User: The target is the purine-binding chemotaxis protein CheW from Caldanaerobius.

Target sequence: MEKQFIVFKLNDYKFMADIMDVVEIINYREPTYVPNAPSFISGIIKNRGVIVPIVDLKKRFHLEQTSNININKKIAVIQVDEIVVGLIVDDITEIIVIDDNNIKDVPEIVKEIDKKYIIGSLEYNDQLILVFNLREILSRDEKEMIKEIG

Starting binder: GYKEAVKNYGSPDYKEALKEWYEDIKEEYKRLLKEYGEDDSEVQNVRFTYYIAKYKLKRIEEAEQ

This is the structural model for those sequences.
């Protein structure tokens, strides 16, 4: 079965996510600090009249923050159930159409990222792309905390 | 529109709200492309958003058949 995935970057990793969980792609904007927000929230932005809490995926994945200026940085606005959040990514590169049967298990070499966030992997144009588990990015408790922000 | 598509996610009204959002973003993409050209970063973002909405509608319609 063919499905569409959006491909994005975090450091040297490529990830992809099912487009059904993505609402919009926008340029990075510095999130507005929210006093007393949970620590996993970098801040909020207002996008098209909707308040969107922002999560830094590098922080969540314990990946190194880069010191270089990144003019390609984006926010991917995602929606899972009733939860809308923005994910900071280094770049959005393409939408690809692939057959689900081409998605394989995560290689053992990928140990730095908690496997609960990764559904599988795909070899595409001689590159490894990790399949993102967007529904597990936020815990049940974290989803409840986000509902209270809005 | 955008707010209605977000608000109605997972409800019976979602498909119609998504159709309206798709038409809105399609026109925004056409307008921005004409004004700023294909290399502009906002044009590129809106192009992604347009295709996301388009493929979502396609997948929902296929699931109903």
């Amino acid at each position: 079965m063919e499905k569409q995935f959006i491909v994005f970057k975090l450091n040297d990793y490529k990830f992809m996510a099912d487009i059904m969980d993505v609402v919009e792609i926008i340029n990075y904007r510095e999130p507005t600090y929210v006093p007393n927000a949970p620590s996993f929230i970098s801040g909020i932005i207002k996008n098209r009249g909707v308040i969107v809490p922002i999560v830094d995926l590098k922080k969540r994945f314990h990946l190194e923050q880069t010191s270089n200026i990144n003019i390609n940085k984006k926010i991917a606005v995602i929606q899972v159930d009733e939860i809308v959040v923005g994910l900071i990514v280094d770049d959005i590169t393409e939408i690809i159409v692939i057959d689900d049967n081409n998605i394989k298990d995560v290689p053992e070499i990928v140990k730095e990222i908690d496997k609960k966030y990764i559904i599988g992997s795909l070899e595409y144009n001689d590159q490894l792309i990790l399949v993102f588990n967007l529904r597990e990015i936020l815990s049940r408790d974290e989803k409840e905390m986000i509902k209270e922000i809005g | 529109g955008y707010k209605e598509a977000v608000k109605n996610y997972g409800s019976p009204d979602y498909k119609e709200a998504l159709k309206e959002w798709y038409e809105d973003i399609k026109e925004e993409y056409k307008r921005l492309l004409k004004e700023y050209g294909e290399d502009d970063s906002e044009v590129q973002n809106v192009r992604f958003t347009y295709y996301i909405a388009k493929y979502k509608l396609k997948r929902i319609e296929e699931a109903e058949q």

Every structure and outcome here is a model's prediction, not a laboratory measurement. What do the binder mutations Y9Q and S41K do?

Advisor: Predicted affinity holds about level, so the start remains the running best. In a binder loop, Y9 lies against target Q79 and D81; Q9 keeps Q79 and hydrogen-bonds to the target's M20 backbone. In helix 3, K41 trades a hydrogen bond to target N27 for one to the I71 backbone.

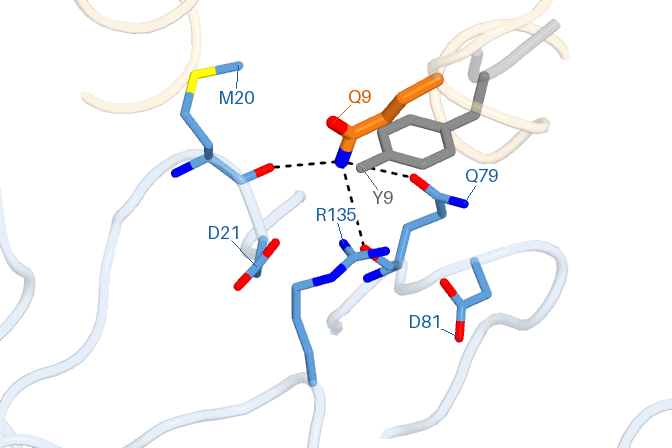
Y9Q near target M20, Q79 and D81, with the old side chain gray, the new one orange and target residues blue. The close-ups each come from a single predicted structure, whose polar contacts are dashed; the text counts only contacts that most of the models share.

User: What about E28F, in helix 2?

Advisor: Computed binding goes down. E28 forms a salt bridge with target R48, which the phenylalanine only grazes. The cost could come from the lost charge pair, the bulky ring or both.

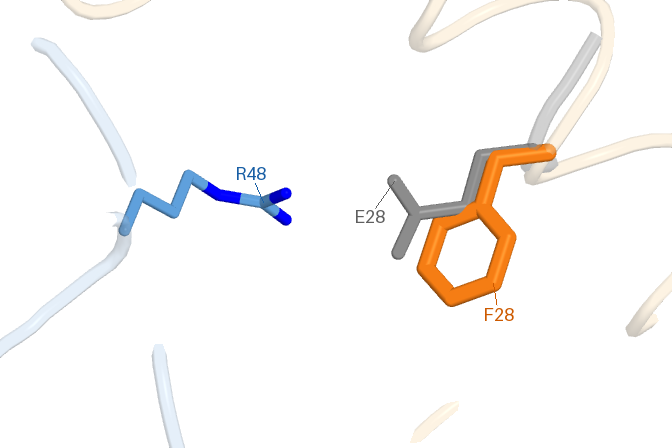
E28F beside target R48.

User: And E28K with R59Y?

Advisor: This mutant is inferior by the score. K28 puts a positive charge beside target R48. In helix 3, R59 has a salt bridge to target D18 and a hydrogen bond to Q4, whereas Y59 keeps only the contact with M20. Either mutation could be responsible.

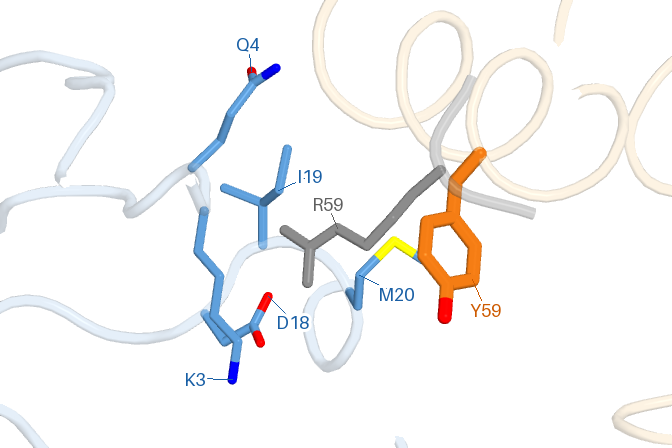
R59Y with target K3, Q4, D18, I19 and M20.

User: How do N8A and N45S fare?

Advisor: Predicted affinity rises, and this becomes the running best. Binder position 8 makes no lasting target contact either way. In helix 3, the smaller S45 preserves asparagine's hydrogen bonds to target N27 and K74, and binder I52 and Y55 gain contacts with target I25 and I95. The helix may sit more snugly, but neither mutation can be credited alone.

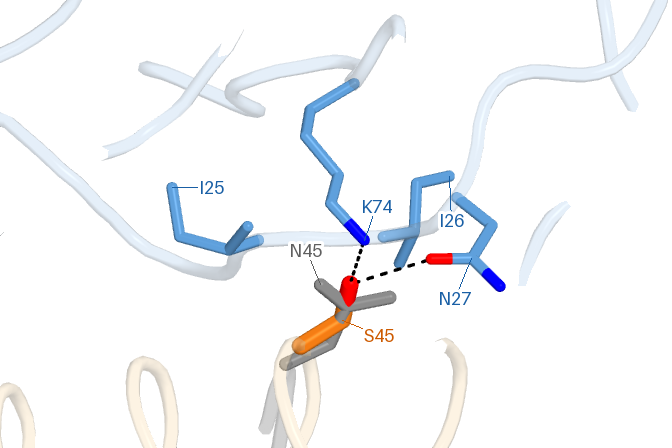
N45S among target I25, I26, N27 and K74.

User: With those carried forward, what does Y51F do?

Advisor: It is predicted to be tolerated, without displacing the running best. Either ring on helix 3 merely brushes target I95, so the hydroxyl appears to add little.

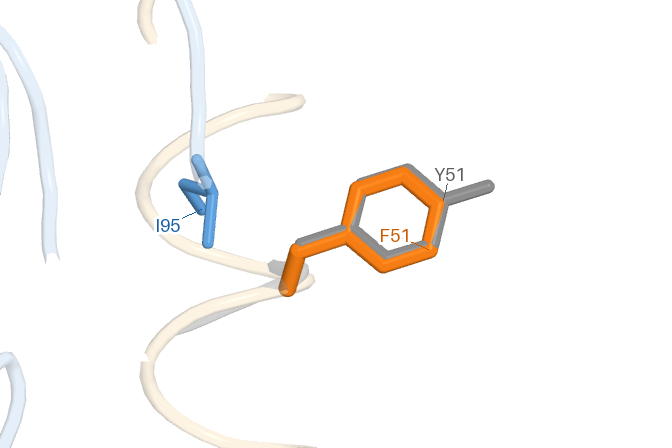
Y51F near target I95.

User: What happens with W21Q and K56W?

Advisor: Predicted affinity falls sharply. In helix 2, W21 rests against target E24 and R48, and glutamine loses both. In helix 3, K56 touches target I19 and M20 and hydrogen-bonds to the V22 backbone; W56 bonds to the I19 backbone instead and lies against M20 and V23. The pair leaves the blame unresolved.

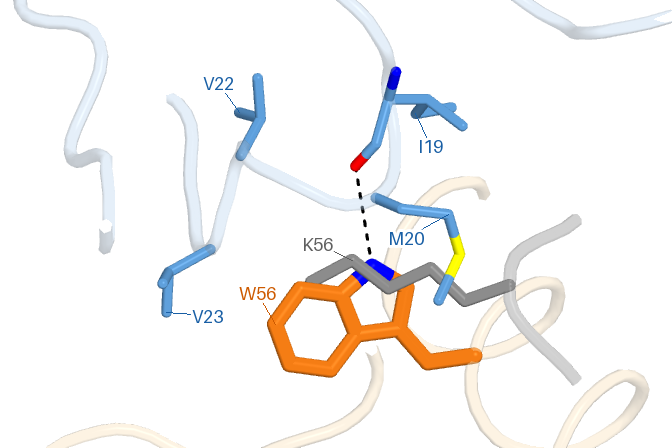
K56W with target I19, M20, V22 and V23.

User: And E42K, in helix 3?

Advisor: Computed binding hardly moves, and the running best stays. Lysine gives up E42's hydrogen bond to target N27, suggesting that this bond is dispensable.

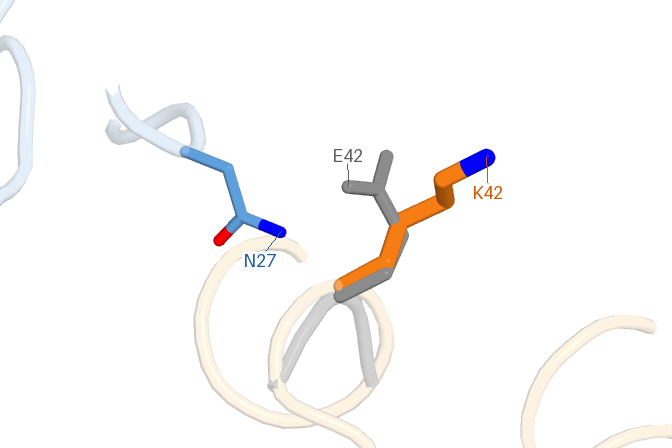
E42K beside target N27.

User: What about Y2F, in helix 1?

Advisor: It is predicted to be advantageous and joins the running best. Y2 contacts target V23, E24 and R48. F2 leaves E24 and adds V50 and V77. Without a hydroxyl to accommodate, the ring probably settles better among these nonpolar valines.

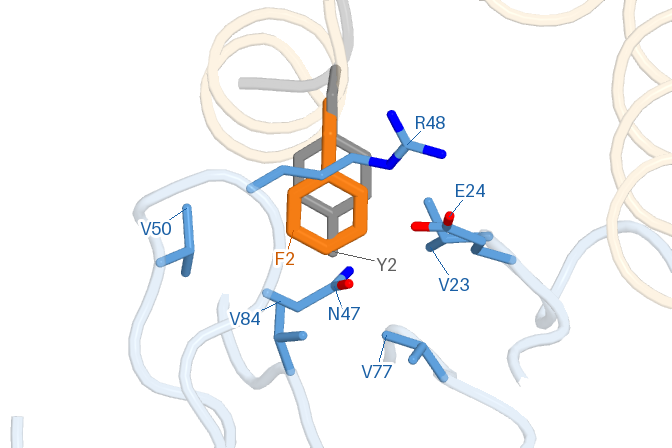
Y2F with target V23, E24, R48, V50 and V77.

User: From there, how do S45N and F48L do?

Advisor: Predicted affinity is essentially unchanged, so neither is kept. N45 makes the same hydrogen bonds as serine, to target N27 and K74. In helix 3, F48 covers target I25, I92, T93, E94 and I95, and leucine retains all but T93, apparently enough for this largely hydrophobic patch.

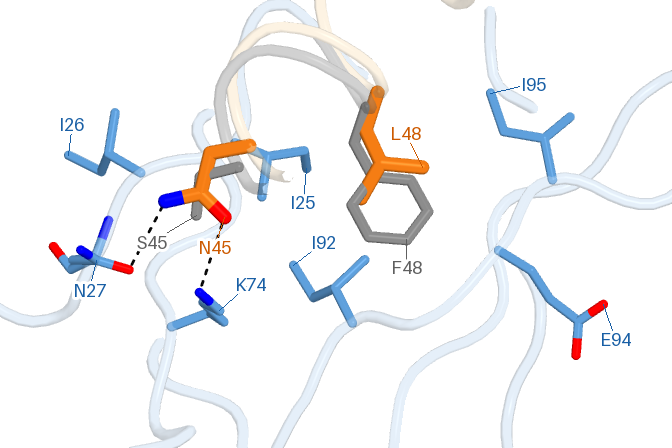
F48L and S45N near target I25, N27, K74, I92 and I95.

User: And F48L with V6T?

Advisor: The mutant ties with the running best by the score. L48 again loses target T93. In helix 1, T6 resembles valine in shape, keeps its contacts with target Q79 and V84, and adds V23. The hydrogen bond to Q79 uses the binder's backbone and survives.

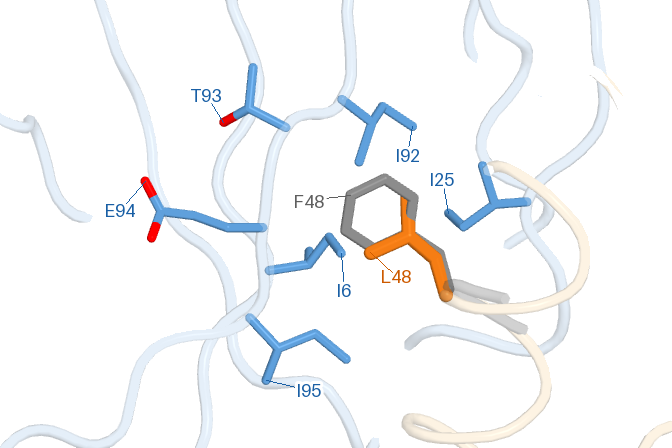
F48L with target I25, I92, T93, E94 and I95.

User: What if V6T comes with K56W?

Advisor: Computed binding drops steeply. T6 makes the same contacts as in the previous, tolerated mutant, so suspicion falls on W56, now common to both large losses. It hydrogen-bonds to the target's I19 and V22 backbones and touches M20 and V23, so lost contacts explain little. Its bulk or lack of charge may suit this site poorly.

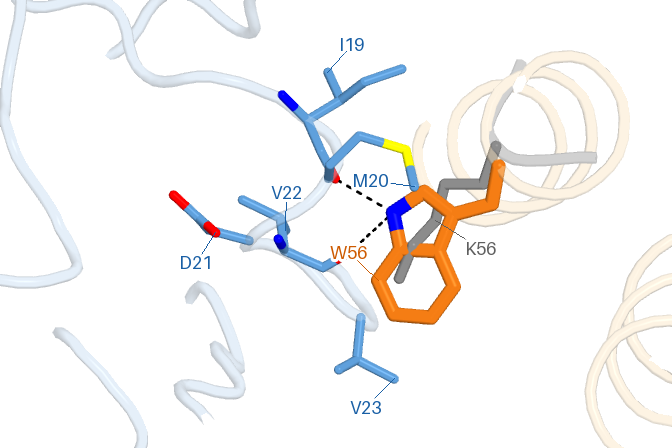
K56W near target I19, M20, D21, V22 and V23.

User: How about F2M and V6Y?

Advisor: Predicted affinity decreases. M2 retains only target R48, abandoning V23, V50 and V77. Y6 takes over those valines and hydrogen-bonds to target N47, while binder Y9 shifts from target Q79 and D81 to M20. A ring supplied from position 6 seems a poor replacement for F2.

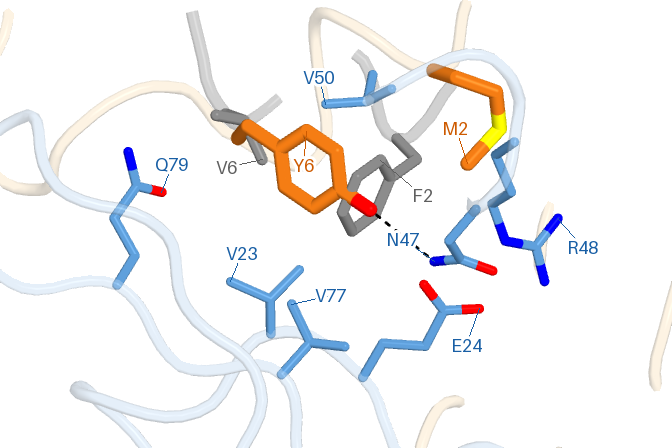
V6Y and F2M with target V23, N47, R48, V50 and V77.

User: What do E28R and E42K give?

Advisor: The pair is predicted to be damaging. R28 replaces the salt bridge to target R48 with neighbouring positive charges, and hydrogen bonds to target K74 and Q4 disappear elsewhere. Position 42 only skims target N27 with either residue, and E42K alone was tolerated, so repulsion at 28 is the likelier cause.

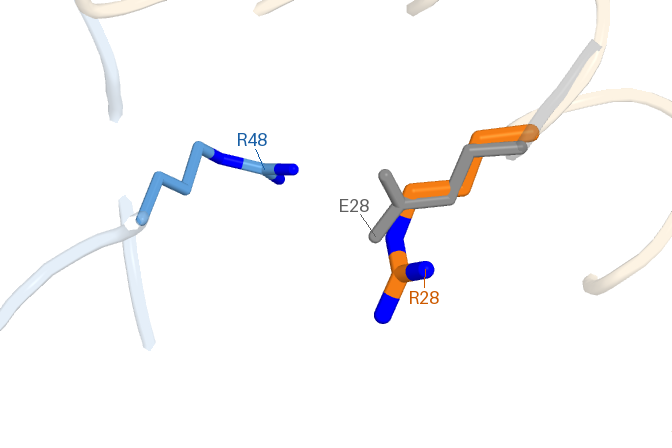
E28R beside target R48.

User: And V6I with E28L?

Advisor: Computed binding stays about the same, as does the running best. Binder I6 keeps valine's contacts with target Q79 and V84. L28 scarcely reaches target R48, so the salt bridge can be lost without a net penalty, at least alongside V6I. Its absence may therefore not fully explain E28F.

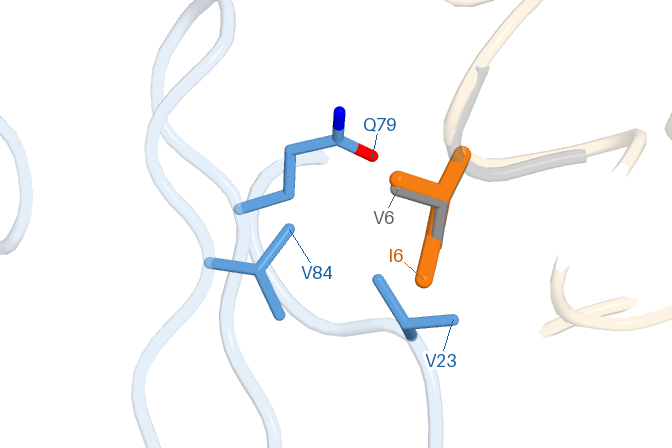
V6I with target V23, Q79 and V84.

User: What does S45Q do?

Advisor: Predicted affinity falls. Q45 still touches target N27 and K74 but loses serine's hydrogen bonds to them and its contact with target I25. Binder S41 also loses its bonds to N27 and K74. Glutamine is probably too long for a site where serine and asparagine both fit.

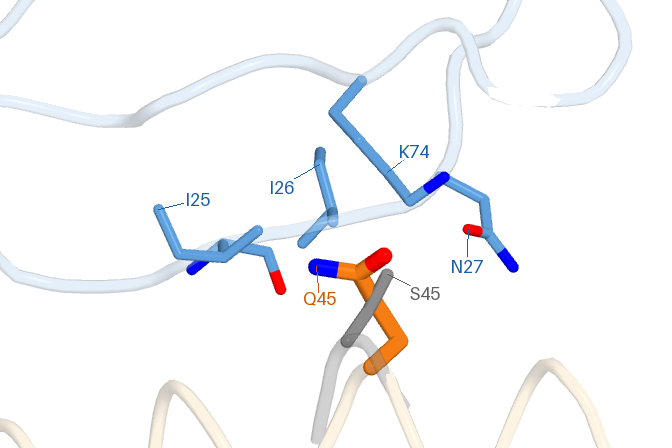
S45Q among target I25, I26, N27 and K74.

User: How does E42K combine with F48L?

Advisor: The combination is predicted to be tolerated but is not carried forward. K42 stays at the fringe of target N27, and L48 holds the hydrophobic patch except for T93. Hydrogen bonds to target K74 and Q4 vanish here too, so their loss alone is unlikely to explain the E28R mutant.

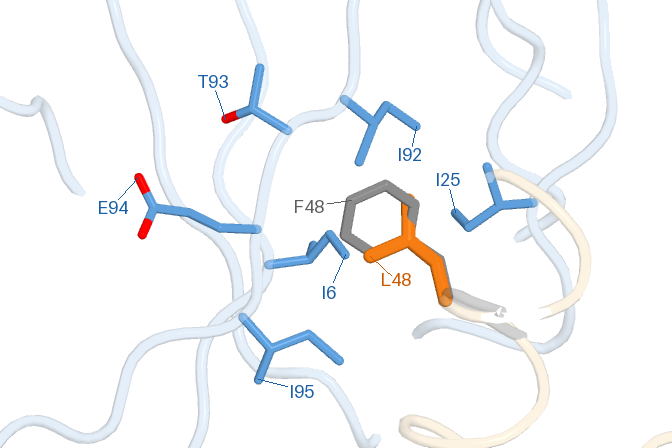
F48L against target I25, I92, E94 and I95.

User: What about V6Y and V46Q?

Advisor: This mutant is inferior by the score. Y6 again reaches target V23, V50 and V77, while binder F2 loses V23 and V77, suggesting that the rings compete for space. Position 46, in helix 3, has only glancing contact before and after, though its mutation may also contribute.

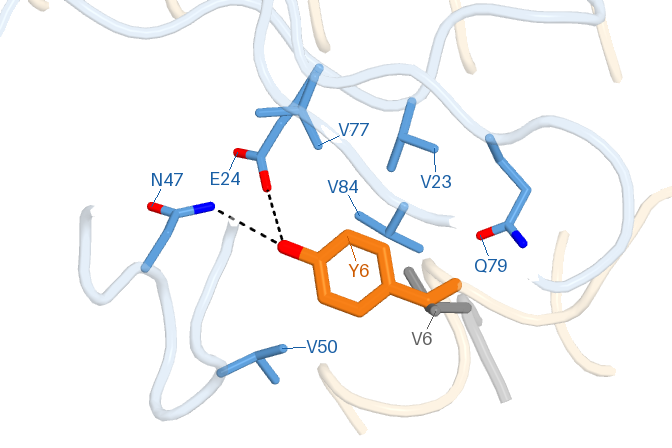
V6Y with target V23, N47, V50, V77, Q79 and V84.

User: And F2G with the binder's I25W?

Advisor: Computed binding goes down. Glycine removes the ring from the target's valines and makes no stable contact. In helix 2, binder I25 barely reaches target R48; W25 lies against R48 and E24, but binder E28 loses its salt bridge. The added contacts apparently do not offset the losses.

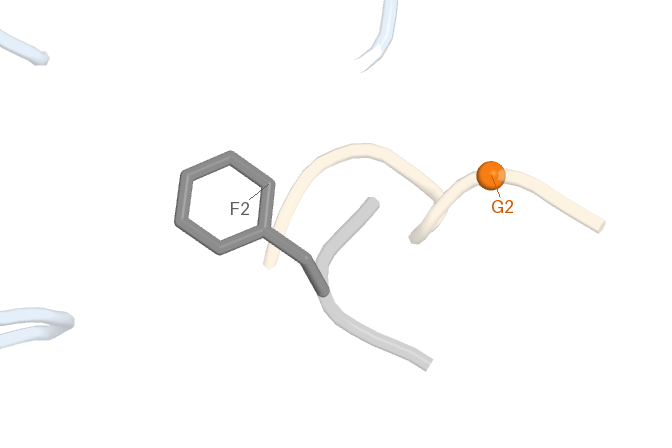
F2G, with the old binder overlaid on the new pose and no target residue close enough to draw.

User: What does F48W do?

Advisor: Predicted affinity shows no real change, and the running best stands. W48 covers the same target residues as phenylalanine, I25 and I92 through I95, so the patch seems to accept a larger ring without rewarding it.

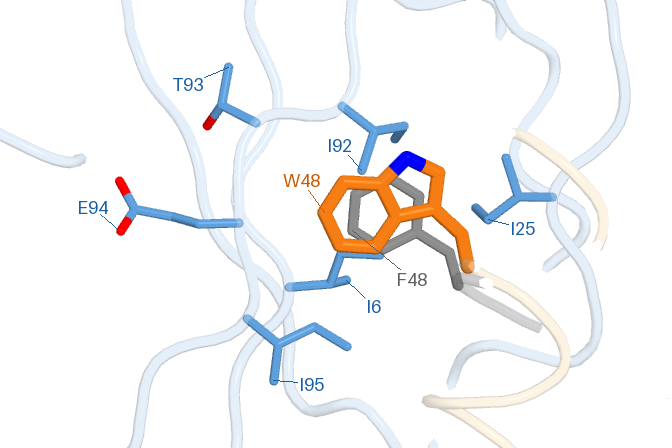
F48W with target I25, I92, T93, E94 and I95.

User: Which design comes out best, and what does this target want?

Advisor: The best carries Y2F, N8A and N45S. It is far superior to the start by the score, and its interface is predicted with confidence.

Final binder: GFKEAVKAYGSPDYKEALKEWYEDIKEEYKRLLKEYGEDDSEVQSVRFTYYIAKYKLKRIEEAEQ

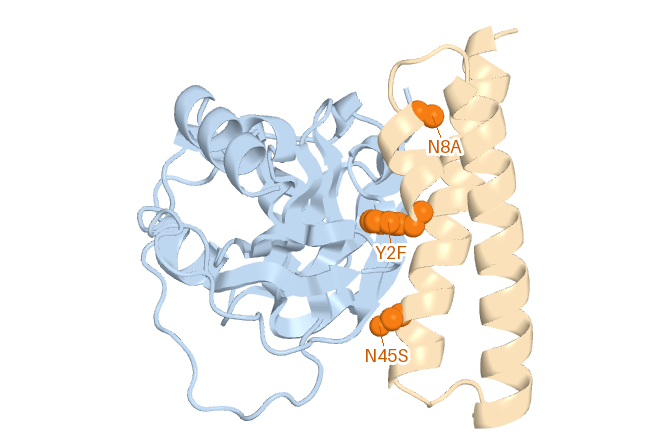
The final complex, with the target pale blue, the binder pale orange and side chains that differ from the start as orange spheres.

The predictions favor phenylalanine at binder position 2, against target V23, R48, V50 and V77, with a compact neighbour at 6: valine, threonine or isoleucine. Position 45 suits a short polar residue that bonds to target N27 and K74. Position 48 suits a hydrophobic one over target I25, I92 and I95, whether leucine, phenylalanine or tryptophan.

They also favor keeping binder K56 by the target's V22 backbone and E28 by target R48, although leucine at 28 is tolerated alongside V6I. Binder W21, against target E24 and R48, and R59, paired with target D18, are worth retaining, but neither was changed alone. Binder T49, I52 and Y55 line the interface and remain untested, while 42 and 51 appear permissive.

The predictions argue against tryptophan at 56 most strongly, and also against a positive charge or phenylalanine at 28, glutamine at 45, tyrosine at 6 and removing the ring at 2.